Engineer: The target is a glutaredoxin family protein from Bacillaceae: MNKPILFTKRGCVPCSSLKRFLLTETELDYEEIDVDKEPQALEEYDIMSVPTVIIGDKRVTGFSPHEVMQLINEAK

The starting binder is a nanobody, numbered sequentially along its chain: QVQLQESGGGLVQAGGSLRLSCAASGNTSSIKSMGWYRQAPGKEREFVAAIYRLGLLEYADSVKGRFTISRDNAKNTVYLQMNSLKPEDTAVYYCASISGLYWGQGTQVTVSS

Here is the predicted structure of the unmutated complex.
């Protein structure tokens, strides 16, 4: 499986909710990029909003646990 | 292995209510997160609601405020209370584990105008 990346920013309540979900439901080993600390990531990954989870060439934007689970289940 | 069995479907008039049940049997300790999906004829299966291991609830926008998912751990059963039903809610409703590994056979819900 390509290394999953979660894009977040400071003060983002849906980001905090998604991190809590990932910790409790998945044990996903992912990299977190705080776009406030690394603003170049917005252009590099074409990030339009946070939270965004990217695995390989697929992504989920927003707080959508069922879509994130589908993304994880489809990954290898 | 886990087996999932839906029940509670049927015919109801618009504005009415139904309660669906999903009973789990087998190695139920390996599943704690369950969801409901539905599929109308000629449409893709779509997400309806989920209840996660620590009690987080998730709903599709089209059912928020009308449907309520709940769980009785003693009975290994997940419920979907459907209120204020509309004809567009007509579909086969499936329960499934969130992993996608286990699916029930489906139960028909038909909402007449």
């Amino acid at each position: 499986m390509n290394k999953p990346i979660l894009f977040t920013k400071r003060g983002c309540v849906p980001c905090s909710s998604l991190k809590r979900f990932l910790l409790t439901e998945t044990e996903l080993d992912y990299e977190e990029i705080d776009v406030d600390k690394e603003p170049q990531a917005l252009e590099e990954y074409d990030i339009m909003s946070v939270p965004t989870v990217i695995i390989g060439d697929k992504r989920v934007t927003g707080f959508s646990p069922h879509e994130v689970m589908q993304l994880i289940n489809e990954a290898k | 292995q886990v087996q999932l069995q839906e029940s509670g479907g049927g015919l109801v008039q618009a504005g009415g209510s139904l309660r669906l049940s999903c009973a789990a049997s087998g190695n139920t300790s390996s599943i704690k997160s369950m969801g409901w999906y539905r599929q109308a004829p000629g449409k893709e299966r779509e997400f309806v609601a989920a209840i996660y291991r620590l009690g987080l609830l998730e709903y599709a926008d089209s059912v928020k405020g009308r449907f309520t998912i709940s769980r009785d751990n003693a009975k290994n059963t997940v419920y979907l209370q459907m209120n204020s039903l509309k004809p567009e809610d007509t579909a086969v409703y499936y329960c499934a584990s969130i992993s996608g590994l286990y699916w029930g056979q489906g139960t028909q819900v038909t909402v007449s105008s």

Where do they meet?

Analyst: The site includes the target's helical residues R20, F21, T24, E25, P65, H66, M69 and N73, and its loop residues F63 and S64. All structures and outcomes here come from computational predictions assessed at the interface, not from measurement.

In the binder's CDR2, Y52 packs against target F21, E25 and P65 and hydrogen-bonds to the H66 backbone. Binder R53 and L54 lie by T24, and E58 meets P65 and H66. Framework F47 also rests on H66, S33 in CDR1 hydrogen-bonds to E25, and CDR3's I98 and S99 reach the helix bearing M69 and N73.

Engineer: Does G100E hurt or help binding?

Analyst: Neither, in the prediction, so the starting design remains the running best. This CDR3 glycine only grazes target N73, and glutamate only grazes Q70. Binder L56 gains contact with F63, while I98 loses its backbone hydrogen bond to N73. The position seems too peripheral for the new charge to matter.

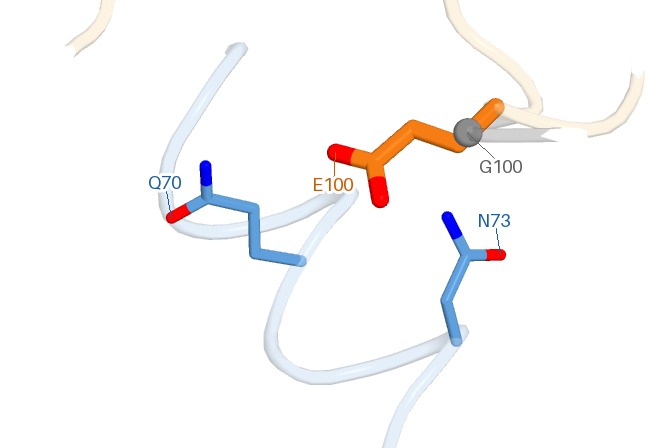
G100E beside target Q70 and N73, with the old side chain gray, the new one orange and target residues blue. Each close-up shows one of several predicted models, with close polar atoms joined by dashes; a bond that most other predictions lack is treated as absent in the text.

Engineer: Does E58L make the binder stickier?

Analyst: No, it is predicted to be far less sticky. Glutamate packs against target P65 and H66 and hydrogen-bonds to both the backbone and side chain of H66. Leucine's side chain cannot form such bonds, which may be why the variant has no reliable docked position.

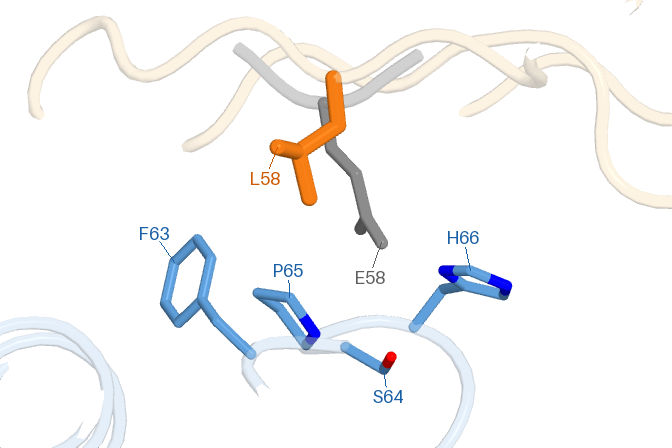
E58L with target F63, S64, P65 and H66.

Engineer: Does I98G make it a weaker binder?

Analyst: No, predicted binding is about unchanged, and I98 stays. Glycine gives up the packing against target M69 but keeps the backbone hydrogen bond to N73. That hydrophobic contact appears dispensable in this design.

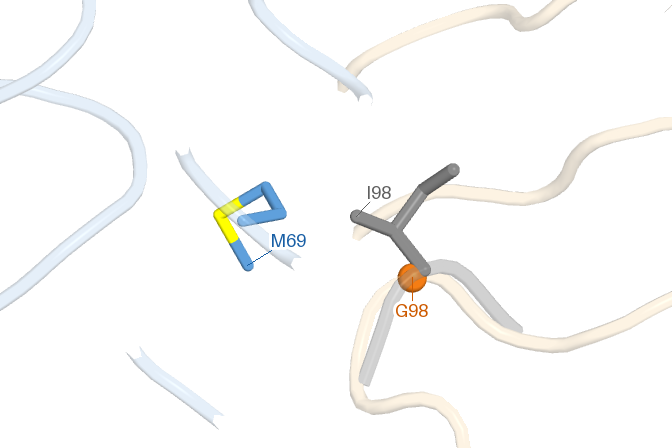
I98G with target M69.

Engineer: How does Y52S change affinity?

Analyst: It probably lowers it greatly. Tyrosine spans target F21, E25 and P65 and reaches the H66 backbone. Serine keeps a hydroxyl but has neither the reach nor the broad ring, and the complex can no longer be modelled with confidence.

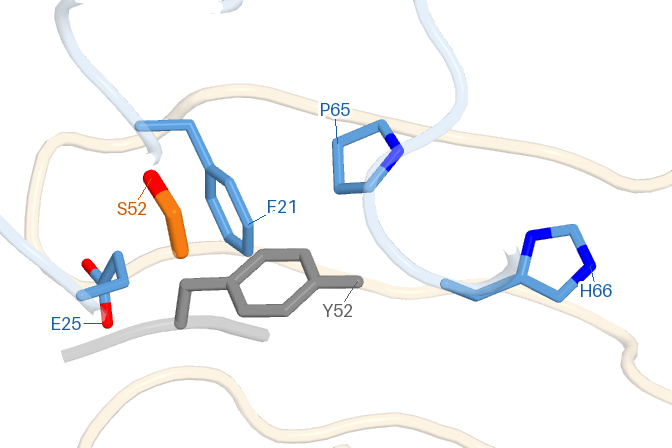
Y52S with target F21, E25, P65 and H66.

Engineer: I wonder whether R53T weakens binding.

Analyst: The predicted binding is about equivalent, so R53 stays. Arginine's hydrogen bond to the target's T24 backbone goes, but threonine keeps the main-chain bond to E25 and adds a side-chain one. That exchange may roughly balance. Binder I98 also loses its bond to N73.

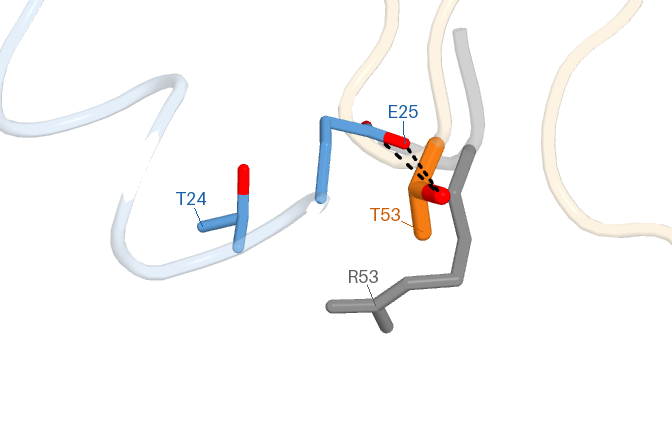
R53T with target T24 and E25.

Engineer: Does L54E help or hurt?

Analyst: It helps predicted binding, and this variant becomes the running best. Leucine packs against target T24, whereas glutamate forms a salt bridge with R20. Binder R53 now packs against E25 and forms a salt bridge with it, and L56 meets F63. The hydrogen bonds from binder Y52 to H66 and from I98 to N73 drop out, but the complementary charges plausibly outweigh them.

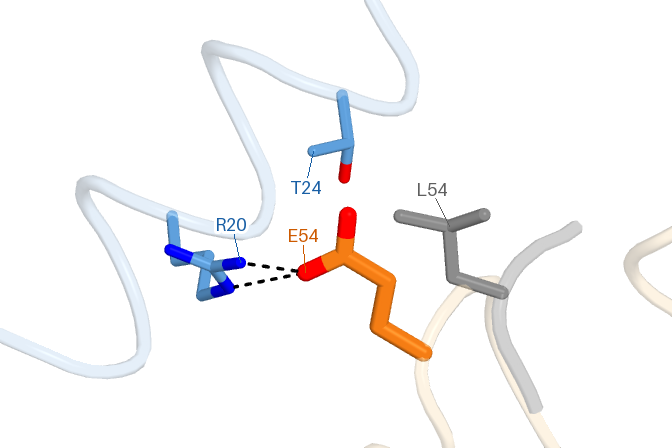
L54E with target R20 and T24.

Engineer: Is the binder stickier with Y52R?

Analyst: No, far less sticky by prediction. Tyrosine's packing on target F21, E25 and P65 gives way to a complex with no dependable arrangement. Arginine could in principle pair with E25, but a flexible, charged chain is probably a poor match for the nonpolar surfaces of F21 and P65.

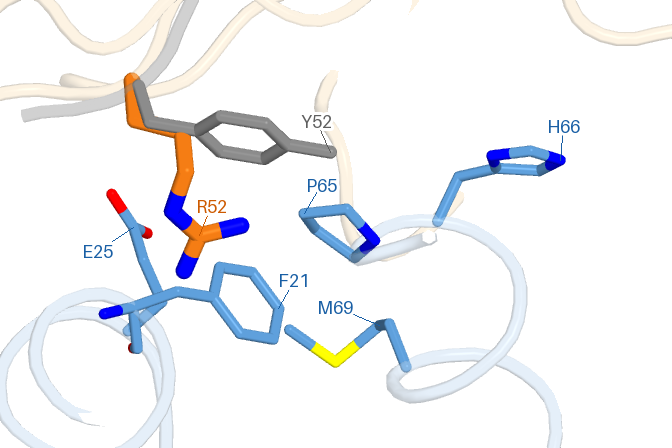
Y52R laid onto the earlier design's pose, with target F21, E25, P65, H66 and M69.

Engineer: Is it a weaker binder with L56F?

Analyst: Yes, it is predicted to be weaker. This CDR2 leucine rests on target F63, and phenylalanine touches both F63 and P65. Binder I98 regains its bond to N73, but E54 loses the salt bridge to R20. The larger ring may shift the loop, trading a useful charge pair for extra packing.

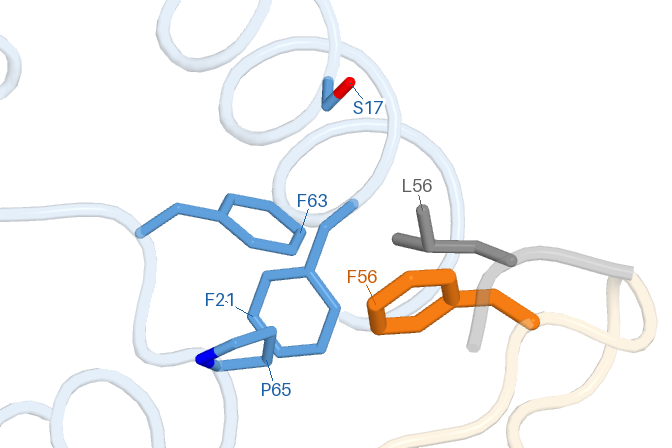
L56F with target S17, F21, F63 and P65.

Engineer: What does Y52Q do to affinity?

Analyst: It probably lowers it sharply. No trustworthy pose emerges once glutamine replaces the ring that covers target F21, E25 and P65. An amide can hydrogen-bond, but it offers little of the nonpolar surface this patch seems to need.

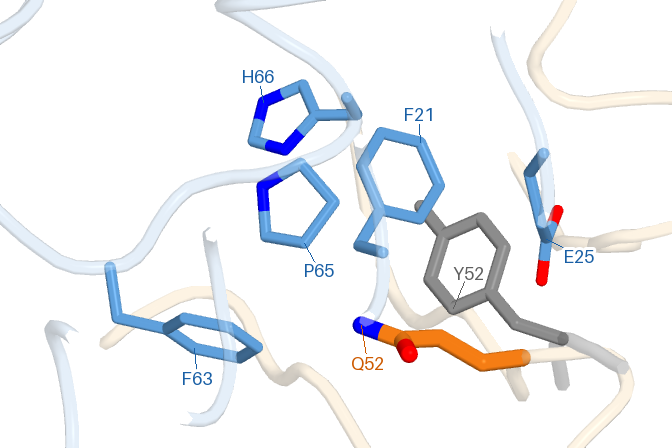
Y52Q with target F21, E25, F63, P65 and H66.

Engineer: Can you tell me whether S33R weakens binding?

Analyst: Yes, the prediction is a much weaker binder. The small CDR1 serine hydrogen-bonds to target E25, and with arginine the binder's placement becomes uncertain. Its charge suits E25, so the likelier trouble is fitting such a long side chain here.

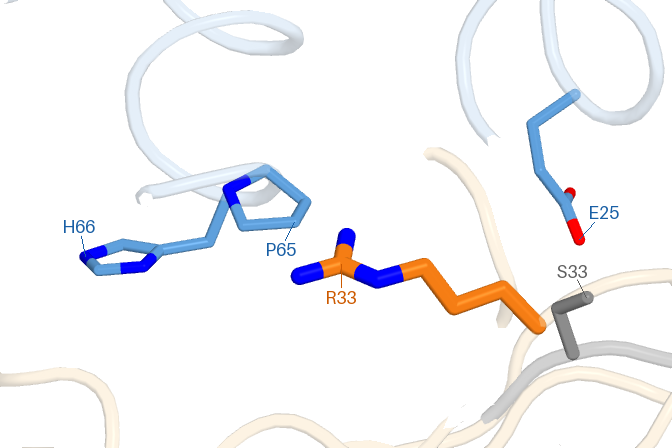
S33R laid onto the earlier design's pose, with target E25, P65 and H66.

Engineer: Does Y52I hurt or help?

Analyst: It hurts predicted binding, though less than the other substitutions here. Isoleucine keeps contact with target P65 but loses F21 and E25. Binder E58 gains a hydrogen bond to S64, while R53 loses its salt bridge to E25. A nonpolar side chain seems to preserve docking, but this one covers less than the ring.

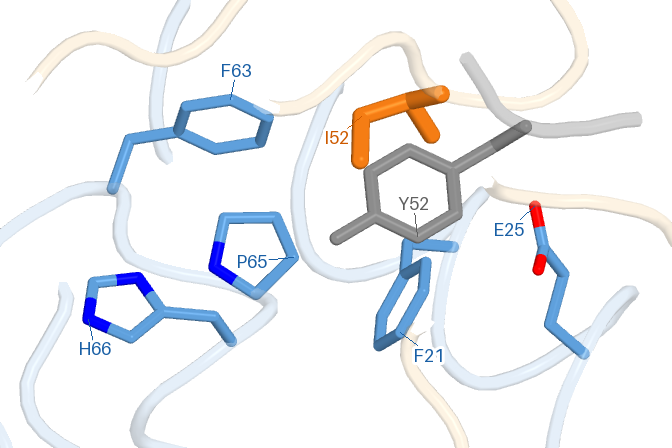
Y52I with target F21, E25, F63, P65 and H66.

Engineer: Does E58T make it stickier?

Analyst: No, the modelled binder is much less sticky. Threonine still touches target P65 but loses the packing and hydrogen bonds with H66. Binder Y52 regains its bond to the H66 backbone, and I98 its bond to N73, without making up the loss. Threonine is polar, but presumably too short to stand in for glutamate.

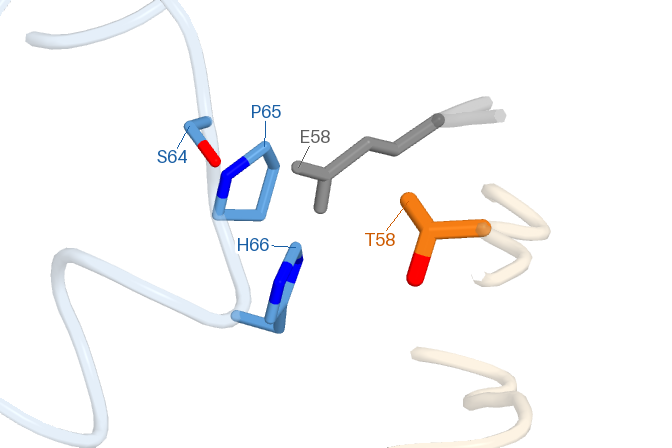
E58T with target S64, P65 and H66.

Engineer: Does E58H make it a weaker binder?

Analyst: Yes, far weaker in the prediction. In place of glutamate's hold on target P65 and H66, there is no convincing bound arrangement. Histidine can hydrogen-bond, but its ring apparently cannot reproduce the geometry or charge of the carboxylate.

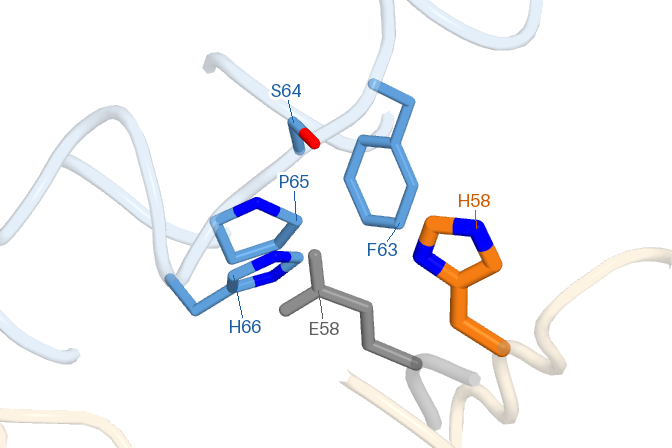
E58H with target F63, S64, P65 and H66.

Engineer: How does S33T affect affinity?

Analyst: It probably lowers it, so S33 stays. Threonine keeps serine's hydrogen bond to target E25. Binder Y52 even gains a bond to the H66 backbone, and the E54 backbone gains one to E25, so the contacts don't explain the decline. Tight space would fit both this result and the one for arginine.

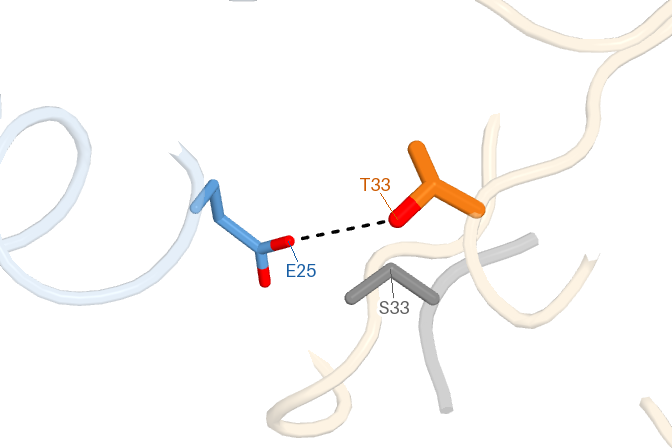
S33T with target E25.

Engineer: I wonder whether S99T makes it weaker.

Analyst: It is predicted to be much stronger, in fact, and becomes the running best. In the preceding design this CDR3 serine only brushes target N73. Threonine bonds to N73 through its backbone, and binder I98 recovers its own backbone bond there. The branched side chain may steady the loop, though the starting design has these bonds too, so they may not explain the whole gain.

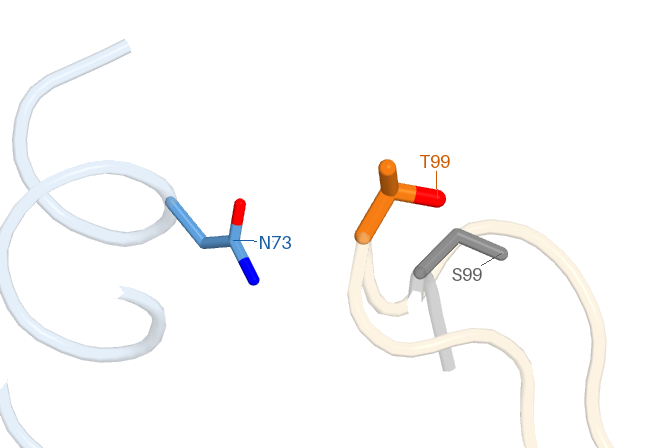
S99T with target N73.

Engineer: Does K32Y help or hurt binding?

Analyst: It helps, by prediction, and joins E54 and T99 in the running best. Neither lysine nor tyrosine at this CDR1 position makes lasting contact with the target. Binder Y52 regains its hydrogen bond to the H66 backbone and L56 packs against F21, while E54 loses a contact with T24. The benefit is probably indirect, perhaps through the way neighbouring loops sit.

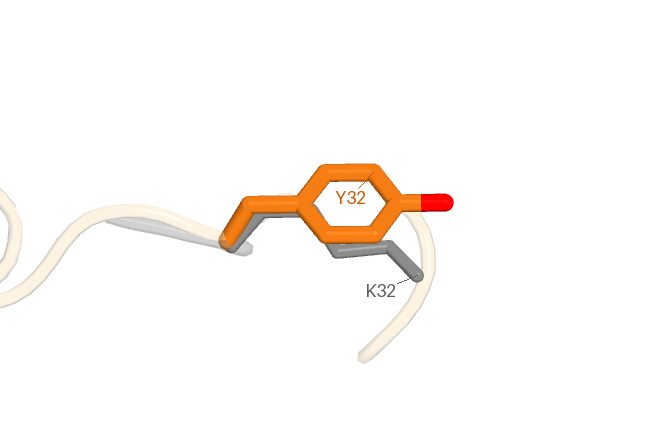
K32Y, with no target residue close enough to be drawn.

Engineer: Is it stickier with I98Q?

Analyst: No, it is expected to be far less sticky. Isoleucine now packs against target E25 as well as M69. Glutamine keeps M69 and the backbone bond to N73 but loses E25, and binder R53 loses its packing and salt bridge there. Binder E54 picks up contact with T24 and a backbone bond to E25. Since glycine is tolerated in the starting design, the cost may come from a polar group disturbing the arrangement around E25, more than from lost bulk.

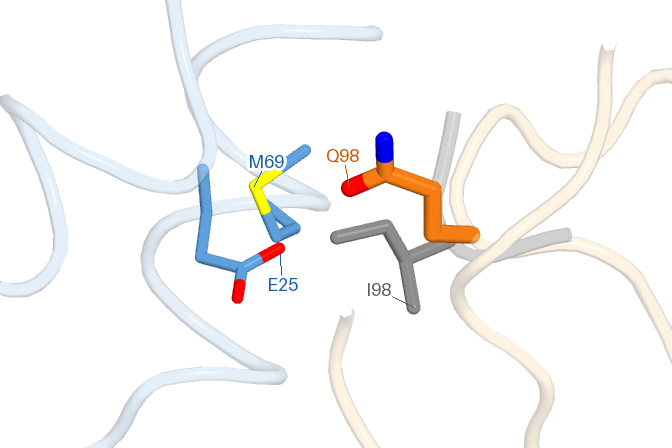
I98Q with target E25 and M69.

Engineer: Does E58F weaken binding?

Analyst: Yes, predicted binding is much weaker. Phenylalanine packs against target P65 and H66, as glutamate does, but makes no hydrogen bonds to H66. Binder L56 also loses contact with F21. Together with the other substitutions here, this suggests that packing cannot replace the carboxylate's bonds.

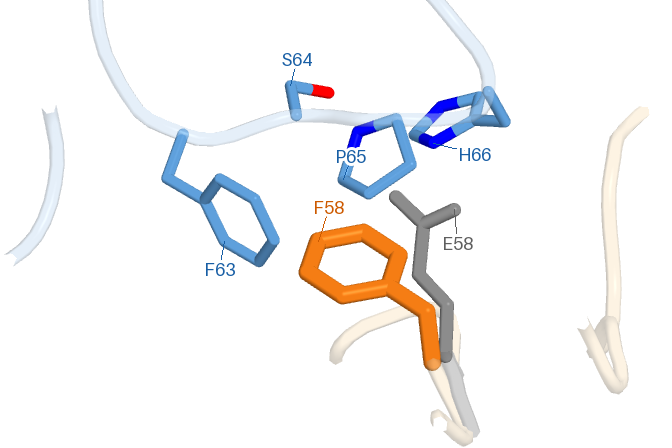
E58F with target F63, S64, P65 and H66.

Engineer: Which design comes out best overall?

Analyst: The one carrying K32Y, L54E and S99T. It is predicted to bind far better than the start, with a confidently modelled interface. Its sequence is: QVQLQESGGGLVQAGGSLRLSCAASGNTSSIYSMGWYRQAPGKEREFVAAIYREGLLEYADSVKGRFTISRDNAKNTVYLQMNSLKPEDTAVYYCASITGLYWGQGTQVTVSS

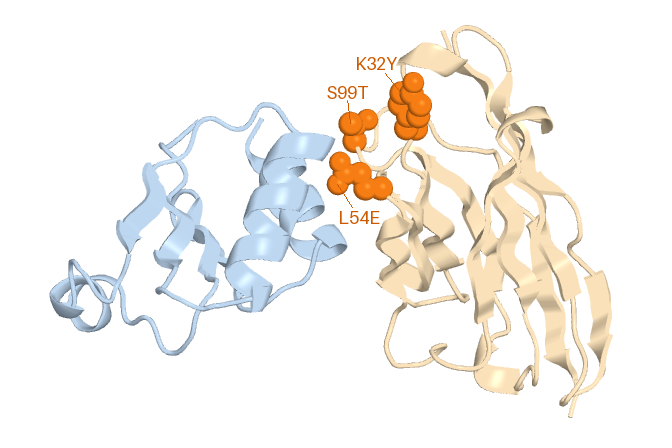
The whole final complex, with the target pale blue, the binder pale orange and side chains that differ from the start as orange spheres.

Engineer: What does this target want from a binder?

Analyst: The predictions favor two anchors in CDR2: a tyrosine at binder position 52 across target F21, E25 and P65, and a glutamate at 58 hydrogen-bonded to H66. Around them, they favor a small serine at 33 facing E25, a glutamate at 54 paired with R20, and leucine at 56 beside F21. Binder R53 pairs with E25 in the final design, although threonine does about as well in the starting one. In CDR3, they favor isoleucine over glutamine at 98 and threonine at 99, both with backbones bonded to N73. Tyrosine at 32 appears to help without steady contact.

They argue against replacing either anchor, enlarging 33 or 56, or putting a polar amide at 98. Extra contacts alone are a poor guide, particularly when they come at the cost of the charge pairs with target R20 and E25 or the hydrogen bonds to H66.